Q: The target is a NifU N-terminal domain-containing protein of the NIF system for FeS cluster assembly, from candidate-phyla bacteria.

Target sequence: MYYSKTILKRFLSPKFMGKITKPDGVGNTQNLKCGDVMKIYLKVSKKQGKEVISEIKFETMGCGHAIASTDMICELALGKTLEQAKKIKFSDVALKLGQMPPQKLHCSSLAQYALQQAIFDYEKKHLKPKATPKKN

Starting minibinder, 93 residues: SEAEKLTNEAYEALEKLSRSEKMKALYGLPPDEFQEKVYKAFREIYKEFRKKLKKVLDPESDEFMELMFEVNEKAQEYFEKMFKVWKERKAKQ

Backbone model:
Amino acid sequence: MYYSKTILKRFLSPKFMGKITKPDGVGNTQNLKCGDVMKIYLKVSKKQGKEVISEIKFETMGCGHAIASTDMICELALGKTLEQAKKIKFSDVALKLGQMPPQKLHCSSLAQYALQQAIFDYEKKHLKPKATPKKN
Amino acid sequence: SEAEKLTNEAYEALEKLSRSEKMKALYGLPPDEFQEKVYKAFREIYKEFRKKLKKVLDPESDEFMELMFEVNEKAQEYFEKMFKVWKERKAKQ
Repeated sequence: MYYSKTILKRFLSPKFMGKITKPDGVGNTQNLKCGDVMKIYLKVSKKQGKEVISEIKFETMGCGHAIASTDMICELALGKTLEQAKKIKFSDVALKLGQMPPQKLHCSSLAQYALQQAIFDYEKKHLKPKATPKKN
Repeated sequence: SEAEKLTNEAYEALEKLSRSEKMKALYGLPPDEFQEKVYKAFREIYKEFRKKLKKVLDPESDEFMELMFEVNEKAQEYFEKMFKVWKERKAKQ
């Protein structure tokens, strides 16, 4: 049996697995076919006037492929603006992960959606009134 | 090999636990609680397997990492079977 070194190392020693005590945003997704759940927690700070992901953690009770892919997605998201992080997709890490069985793709892509949900959760909680339209 | 024996023992422990009365009691729970409690129970077998495997394989070796991954994948297979039963029971209510 052969697995990519990236998958094995990320599975055994994920950098971002865990919880955040008082997160600024939380995303939850579930794959209804396999029952896998993905939770992503984030904190947001301002850097040079832009909102950036300053801390990110995930929890899953899913397969090793889901753990490895999510850990890599969290690594990509750290330090990104919210707009940049919304665009992160599973395909951004797929080449580094190597081949995986087709049946694992659904569980492995939960992180993408959980991240988007966490950002949306943050934005909903921090929605600001529309500024008065500029004149002149 | 001793590593293969330990791995098969972990597979057998997962199977036995998945059919136990303790696990059958969980089928009435909401889906997130069901998953969480099943995973918690399987994690104890995984921890014991890791502890034993460290005694016979270098933790940095490819074989160690692959076996740890495979036992996790087997646990997910049993979870998915249990989740299918959980869904079937919910559909009949």

How does this design sit on the target?

A: Its structures are predicted, and every binding outcome is inferred from them, not measured. Binder helix 4 supplies most of the interface. At one end, its Met65 and Phe69 cover a hydrophobic target patch that includes Tyr3, Leu8, Phe11 and Leu12. Further along, its Gln76 meets the target's Met61 to Cys63 stretch, and its Phe83 rests on target Cys34 and Gly35. From helix 3, binder Gln35 and Tyr39 reach target Met61.

Q: What does the swap Glu73Tyr do in binder helix 4?

A: It is predicted to be tolerated, with no gain, so the starting design remains the reference, the best so far on which each step builds. Glutamate hydrogen-bonds to the target's Gly64 backbone and forms a salt bridge with its Lys104. Tyrosine instead lies against target His65 and Lys104, while binder Glu80 takes over the salt bridge, which may compensate.

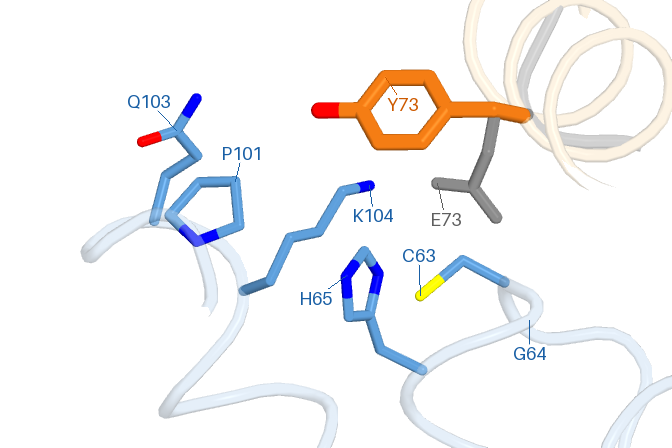
Glu73Tyr near target Gly64, His65 and Lys104, with the old side chain gray, the new one orange and target residues blue. Throughout, dashed lines are the polar contacts of just the one model drawn; the text goes by what most predictions agree on, which may be fewer bonds.

Q: What about Phe69Leu, a turn away?

A: Predicted affinity decreases, and Phe69 stays. Leucine still touches target Tyr3, Leu8, Phe11 and Gly64, but no longer reaches Ile7 or His65. Hydrogen bonds appear elsewhere without making up the difference, suggesting that this patch needs the broad ring to fill it.

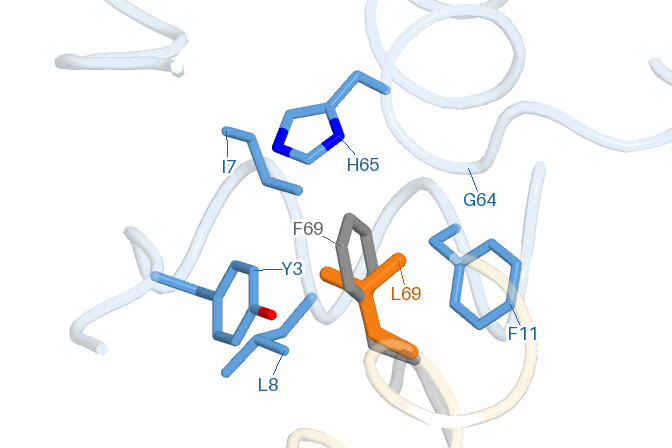
Phe69Leu among target Tyr3, Ile7, Leu8, Phe11 and His65.

Q: And Phe69Leu together with Glu70Phe?

A: The pair is predicted to be very damaging and is dropped. Binder Glu70 lies against target Tyr3 in the reference, but the variant has no reliable placement from which to read contacts. Since it fares worse than Leu69 alone, Phe70 appears to add harm in this setting.

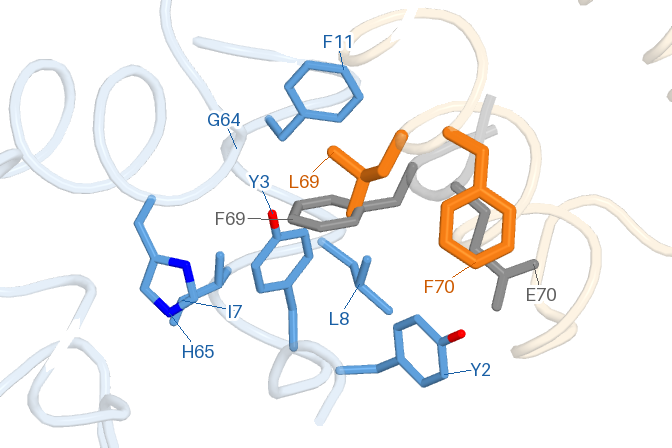
Phe69Leu and Glu70Phe with target Tyr2, Tyr3, Leu8 and Phe11.

Q: How do Asp62Trp and Gln76Val fare, both in helix 4?

A: Together they are predicted to be harmless, and the reference stands. Trp62 trades a salt bridge with target Lys5 for packing against target Met1, Ser4, Lys5 and Leu8. Val76 keeps target Gly62 but loses Cys63 and the hydrogen bond to the Met61 backbone. New packing may offset lost polar contacts, though the two effects cannot be separated.

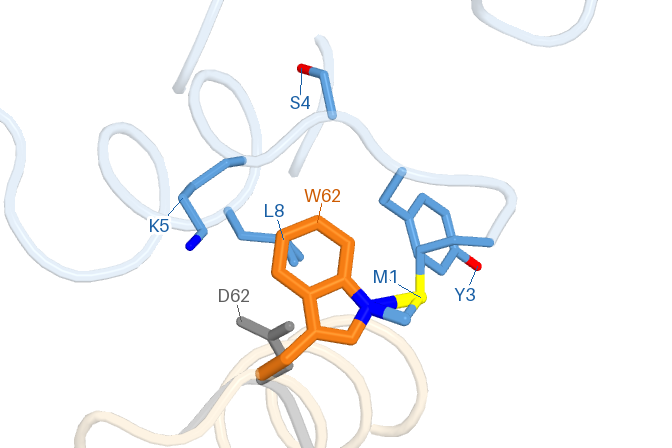
Asp62Trp beside target Met1, Ser4, Lys5 and Leu8.

Q: What happens with Lys52Asp in helix 3?

A: It brings a predicted gain and becomes the reference. Neither side chain has a lasting contact with the target, so the interface does not explain it. Reversing the charge might alter the binder's own electrostatics or its longer-range attraction to the target.

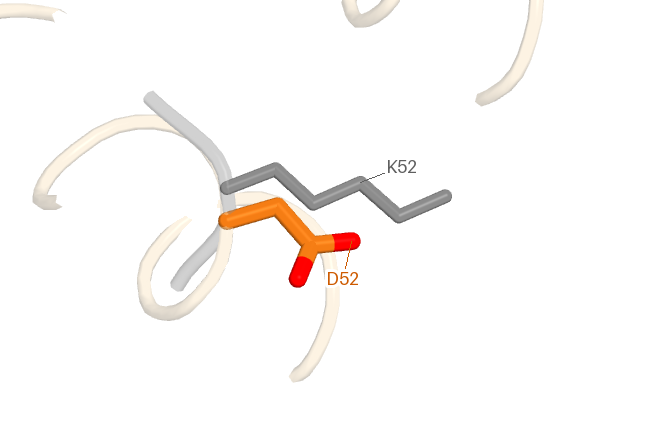
Lys52Asp, with no target residue close enough to be drawn.

Q: Suppose a step combines Glu73Asn and Gln76His?

A: Predicted affinity increases, and both swaps are carried forward. Asn73 gives up the salt bridge to target Lys104, keeps the bond to the target's Gly64 backbone and adds one to its His65. His76 still lies on target Gly62 and Cys63, and hydrogen-bonds to target Asp36 and the Met61 backbone. This polar region seems to suit well-placed hydrogen-bonding groups, but neither swap can take the credit alone.

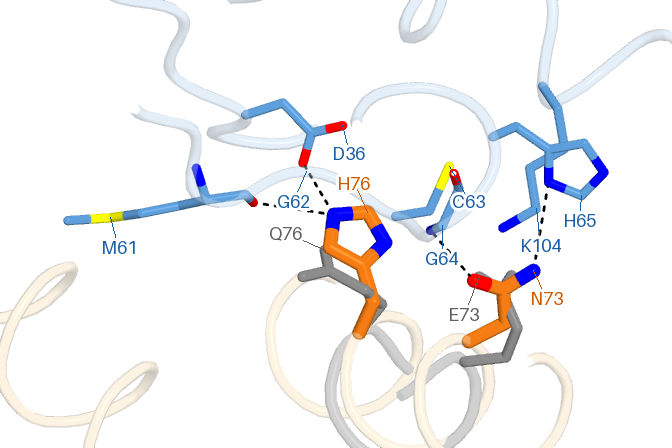
Glu73Asn and Gln76His near target Asp36, Met61, Gly64 and His65.

Q: What if His76Trp follows?

A: The result is a large predicted loss, so histidine stays. Tryptophan keeps a hydrogen bond to target Asp36 and spreads over target Gly35 and Met61 to Cys63, but lacks the bond to the Met61 backbone. Valine also lacks that bond and is tolerated in an earlier pair, so awkward bulk may be the better explanation.

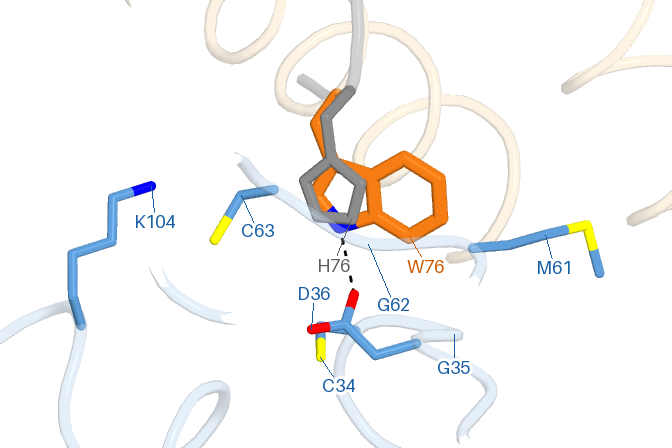
His76Trp with target Gly35, Asp36, Met61, Gly62 and Cys63.

Q: Over on helix 3, what does Tyr39Leu do?

A: It is predicted to be harmful and is not kept. Both side chains rest on target Met61, so the contacts give no clear reason. A flat aromatic ring may cover methionine better than a branched aliphatic group does.

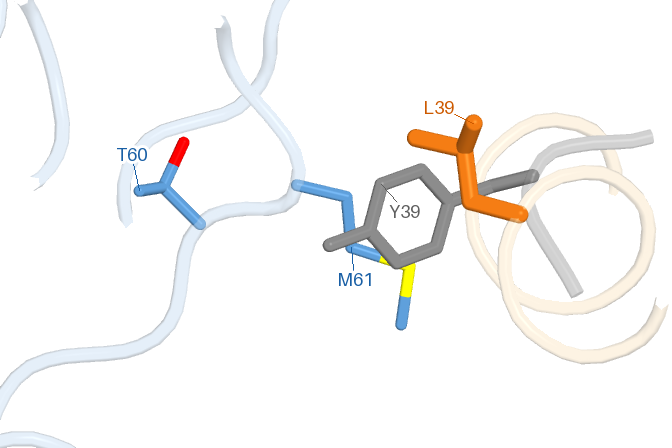
Tyr39Leu beside target Thr60 and Met61.

Q: How about Met65Val, early in helix 4?

A: Predicted affinity decreases sharply, and Met65 is retained. Methionine spans target Lys5, Leu8 and Leu12, whereas valine reaches only the leucines, and binder Met68 also loses its hold on target Leu12. Valine is probably too short here, and its branching near the backbone is less suited to a helix.

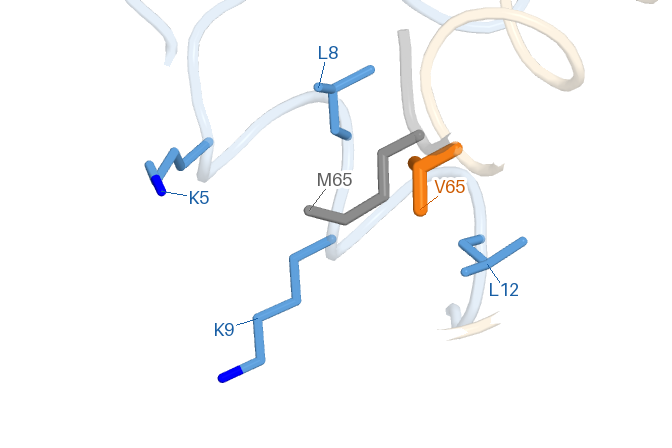
Met65Val facing target Lys5, Leu8, Lys9 and Leu12.

Q: And next door, Phe64Leu?

A: This swap is predicted to be advantageous and joins the reference. Neither residue steadily touches the target, although binder His76 now packs against target Asp36. The effect is presumably indirect, perhaps through how the binder's helices settle together.

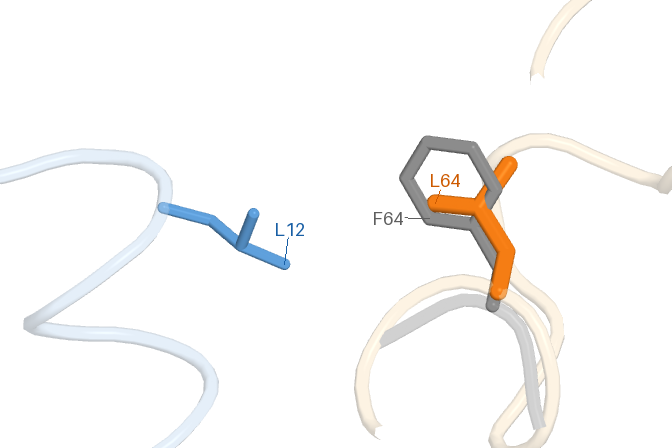
Phe64Leu with target Leu12.

Q: What comes of Phe83Ile, toward the far end of helix 4?

A: It is predicted to be strongly damaging, so Phe83 stays. The ring covers target Lys33, Cys34 and Gly35, while isoleucine touches only Gly35. Binder His76 also loses its packing on target Asp36. A wide, flat side chain seems to fit this target loop better.

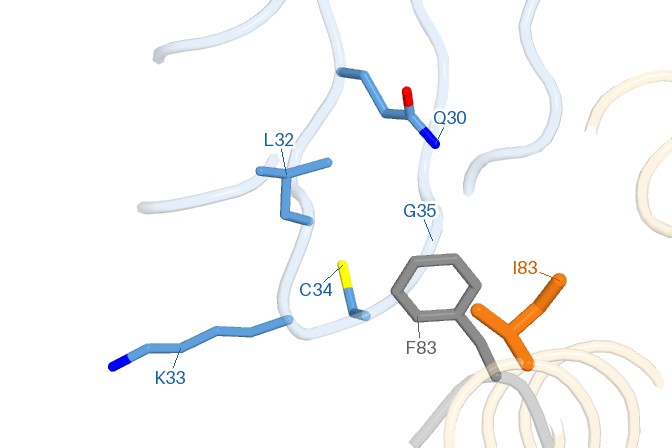
Phe83Ile near target Lys33, Cys34 and Gly35.

Q: What does Asn72Phe do in the middle of that helix?

A: It gives a large predicted loss, leaving the reference unchanged. Asparagine sits against target Phe11. With phenylalanine, the binder's position on the target is too uncertain for contacts to explain the result.

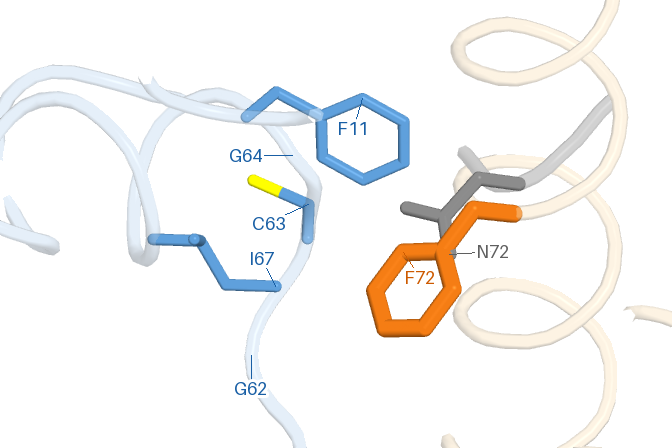
Asn72Phe with target Phe11, Cys63, Gly64 and Ile67.

Q: And Glu66Ile combined with Asn72Phe?

A: The pair is predicted to be helpful, and both enter the reference. Binder Glu66 only grazes the target, whereas Ile66 packs against target Tyr3. Phe72 extends from target Phe11 to Cys63, Gly64 and Ile67. Hydrogen bonds also form from binder Tyr39 to the target's Gly62 backbone and from binder Glu70 to target Tyr3. Since Phe72 alone is predicted to be so harmful, Ile66 may steady an arrangement in which the ring fits. What Ile66 does alone is unknown.

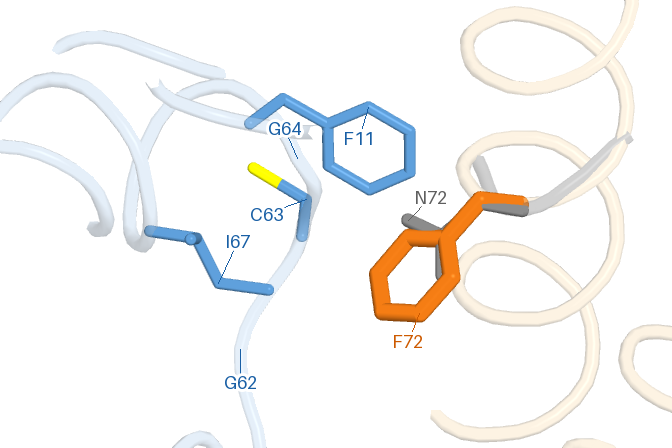
Asn72Phe among target Phe11, Gly62, Cys63, Gly64 and Ile67.

Q: How does Met65Tyr with Phe83Val compare?

A: Predicted affinity decreases, and neither is kept. Tyr65 holds target Leu8 and Leu12 but loses Lys5, and Val83 holds target Cys34 and Gly35 but loses Lys33. Binder Tyr39 also loses its bond to target Gly62. Reduced loop coverage would echo Phe83Ile, but either swap could be responsible.

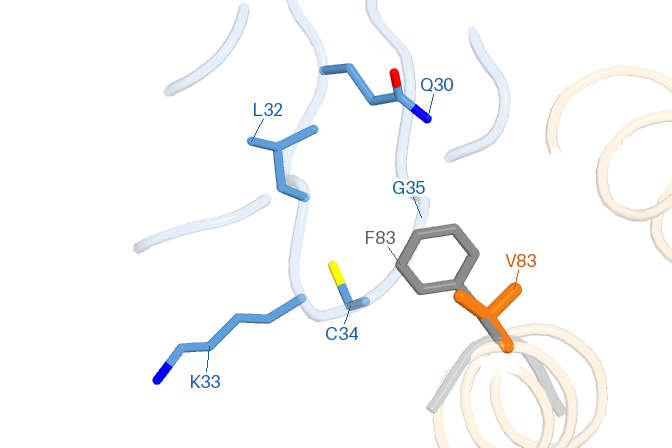
Phe83Val beside target Lys33, Cys34 and Gly35.

Q: What about Met65Trp?

A: Predicted affinity is about unchanged, so methionine remains. Tryptophan keeps target Leu8 and Leu12 and touches Lys9 in place of Lys5. Set beside valine, this suggests that hydrophobic reach matters more than contact with one particular lysine.

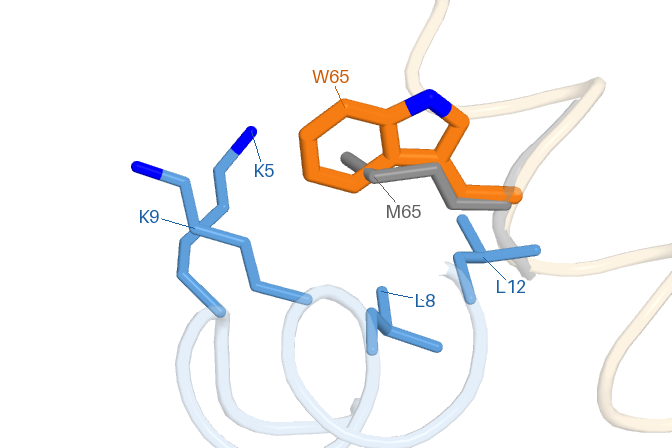
Met65Trp facing target Lys5, Leu8, Lys9 and Leu12.

Q: And Tyr39Trp?

A: It is predicted to be tolerated, without displacing the reference. Tyrosine's hydrogen bonds to the backbone of target Thr60 and Gly62 disappear, but tryptophan lies against target Met61 and Gly62. Given the predicted loss with leucine, an aromatic face appears more important than the hydroxyl.

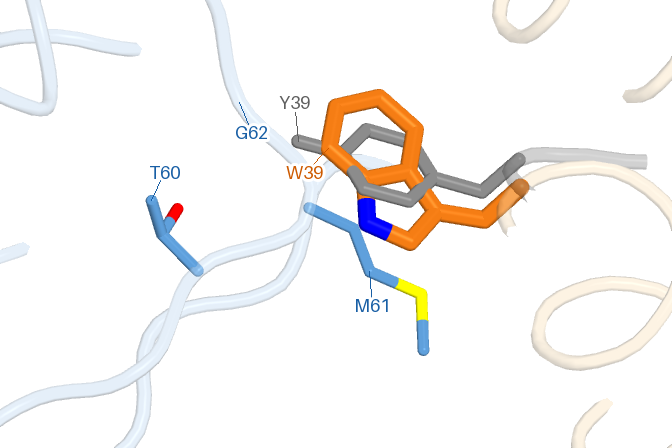
Tyr39Trp near target Thr60, Met61 and Gly62.

Q: What do Gln35Ile and Arg50Lys do in helix 3?

A: They are predicted to be very harmful together and are discarded. In the reference, binder Gln35 hydrogen-bonds to target Gln30 and the Gly35 backbone, while binder Arg50 makes no lasting contact. Isoleucine's side chain cannot form those bonds, a plausible cause, but the variant cannot be placed reliably and neither swap is seen alone.

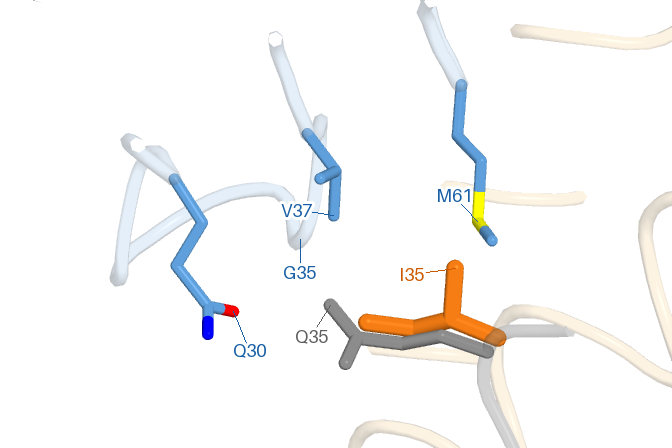
Gln35Ile, laid onto the earlier design's pose, with target Gln30, Gly35, Val37 and Met61.

Q: How about Phe72Pro with Phe83Tyr?

A: A large predicted loss follows, and the reference stands. The original rings cover the target's Phe11 patch and its Lys33 to Gly35 stretch, but no dependable arrangement emerges for the variant. Proline removes a ring and tends to break helices, making it the likelier cause, though tyrosine's share is unknown.

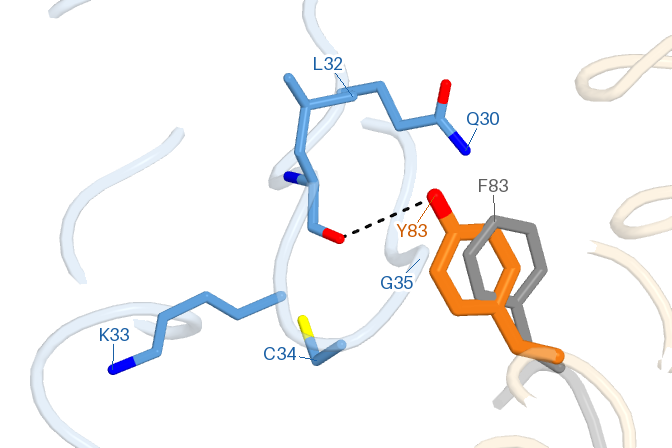
Phe83Tyr with target Leu32, Lys33, Cys34 and Gly35.

Q: Which design comes out best overall?

A: The one carrying Lys52Asp, Phe64Leu, Glu66Ile, Asn72Phe, Glu73Asn and Gln76His. It shows a large predicted gain over the start, with a confidently modelled interface.

Final sequence: SEAEKLTNEAYEALEKLSRSEKMKALYGLPPDEFQEKVYKAFREIYKEFRKDLKKVLDPESDELMILMFEVFNKAHEYFEKMFKVWKERKAKQ

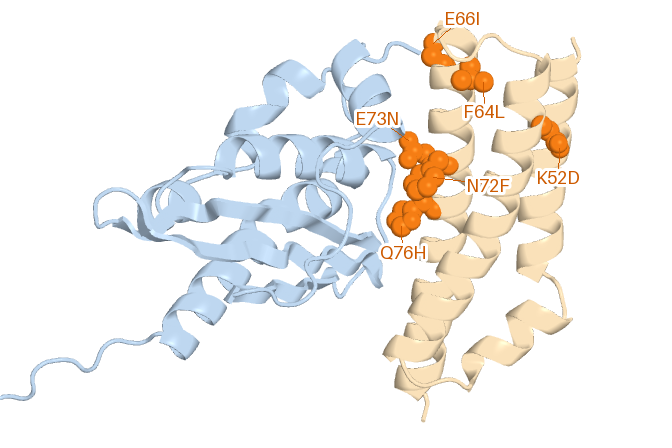
The whole final complex, with the target pale blue, the binder pale orange and side chains that differ from the start as orange spheres.

Q: What does this target want from a binder?

A: The predictions favor a helix that covers the target's Tyr3, Leu8, Phe11 and Leu12 patch with substantial hydrophobic side chains. On the binder, that means methionine or tryptophan at 65, phenylalanine at 69, and Phe72 accompanied by Ile66. They also favor an aromatic ring at binder position 39 against target Met61, and binder Phe83 across target Lys33 to Gly35.

Around these anchors, the preferred binder residues form hydrogen bonds: Asn73 and His76 as a pair, reaching target Gly64 and Asp36, and probably Gln35. Binder Asp52 and Leu64 are predicted to help without steady contact.

The predictions disfavor smaller aliphatic residues at binder positions 39, 65, 69 and 83, tryptophan at 76, Phe70 alongside Leu69, Phe72 without its partner, and probably proline within the binding helix.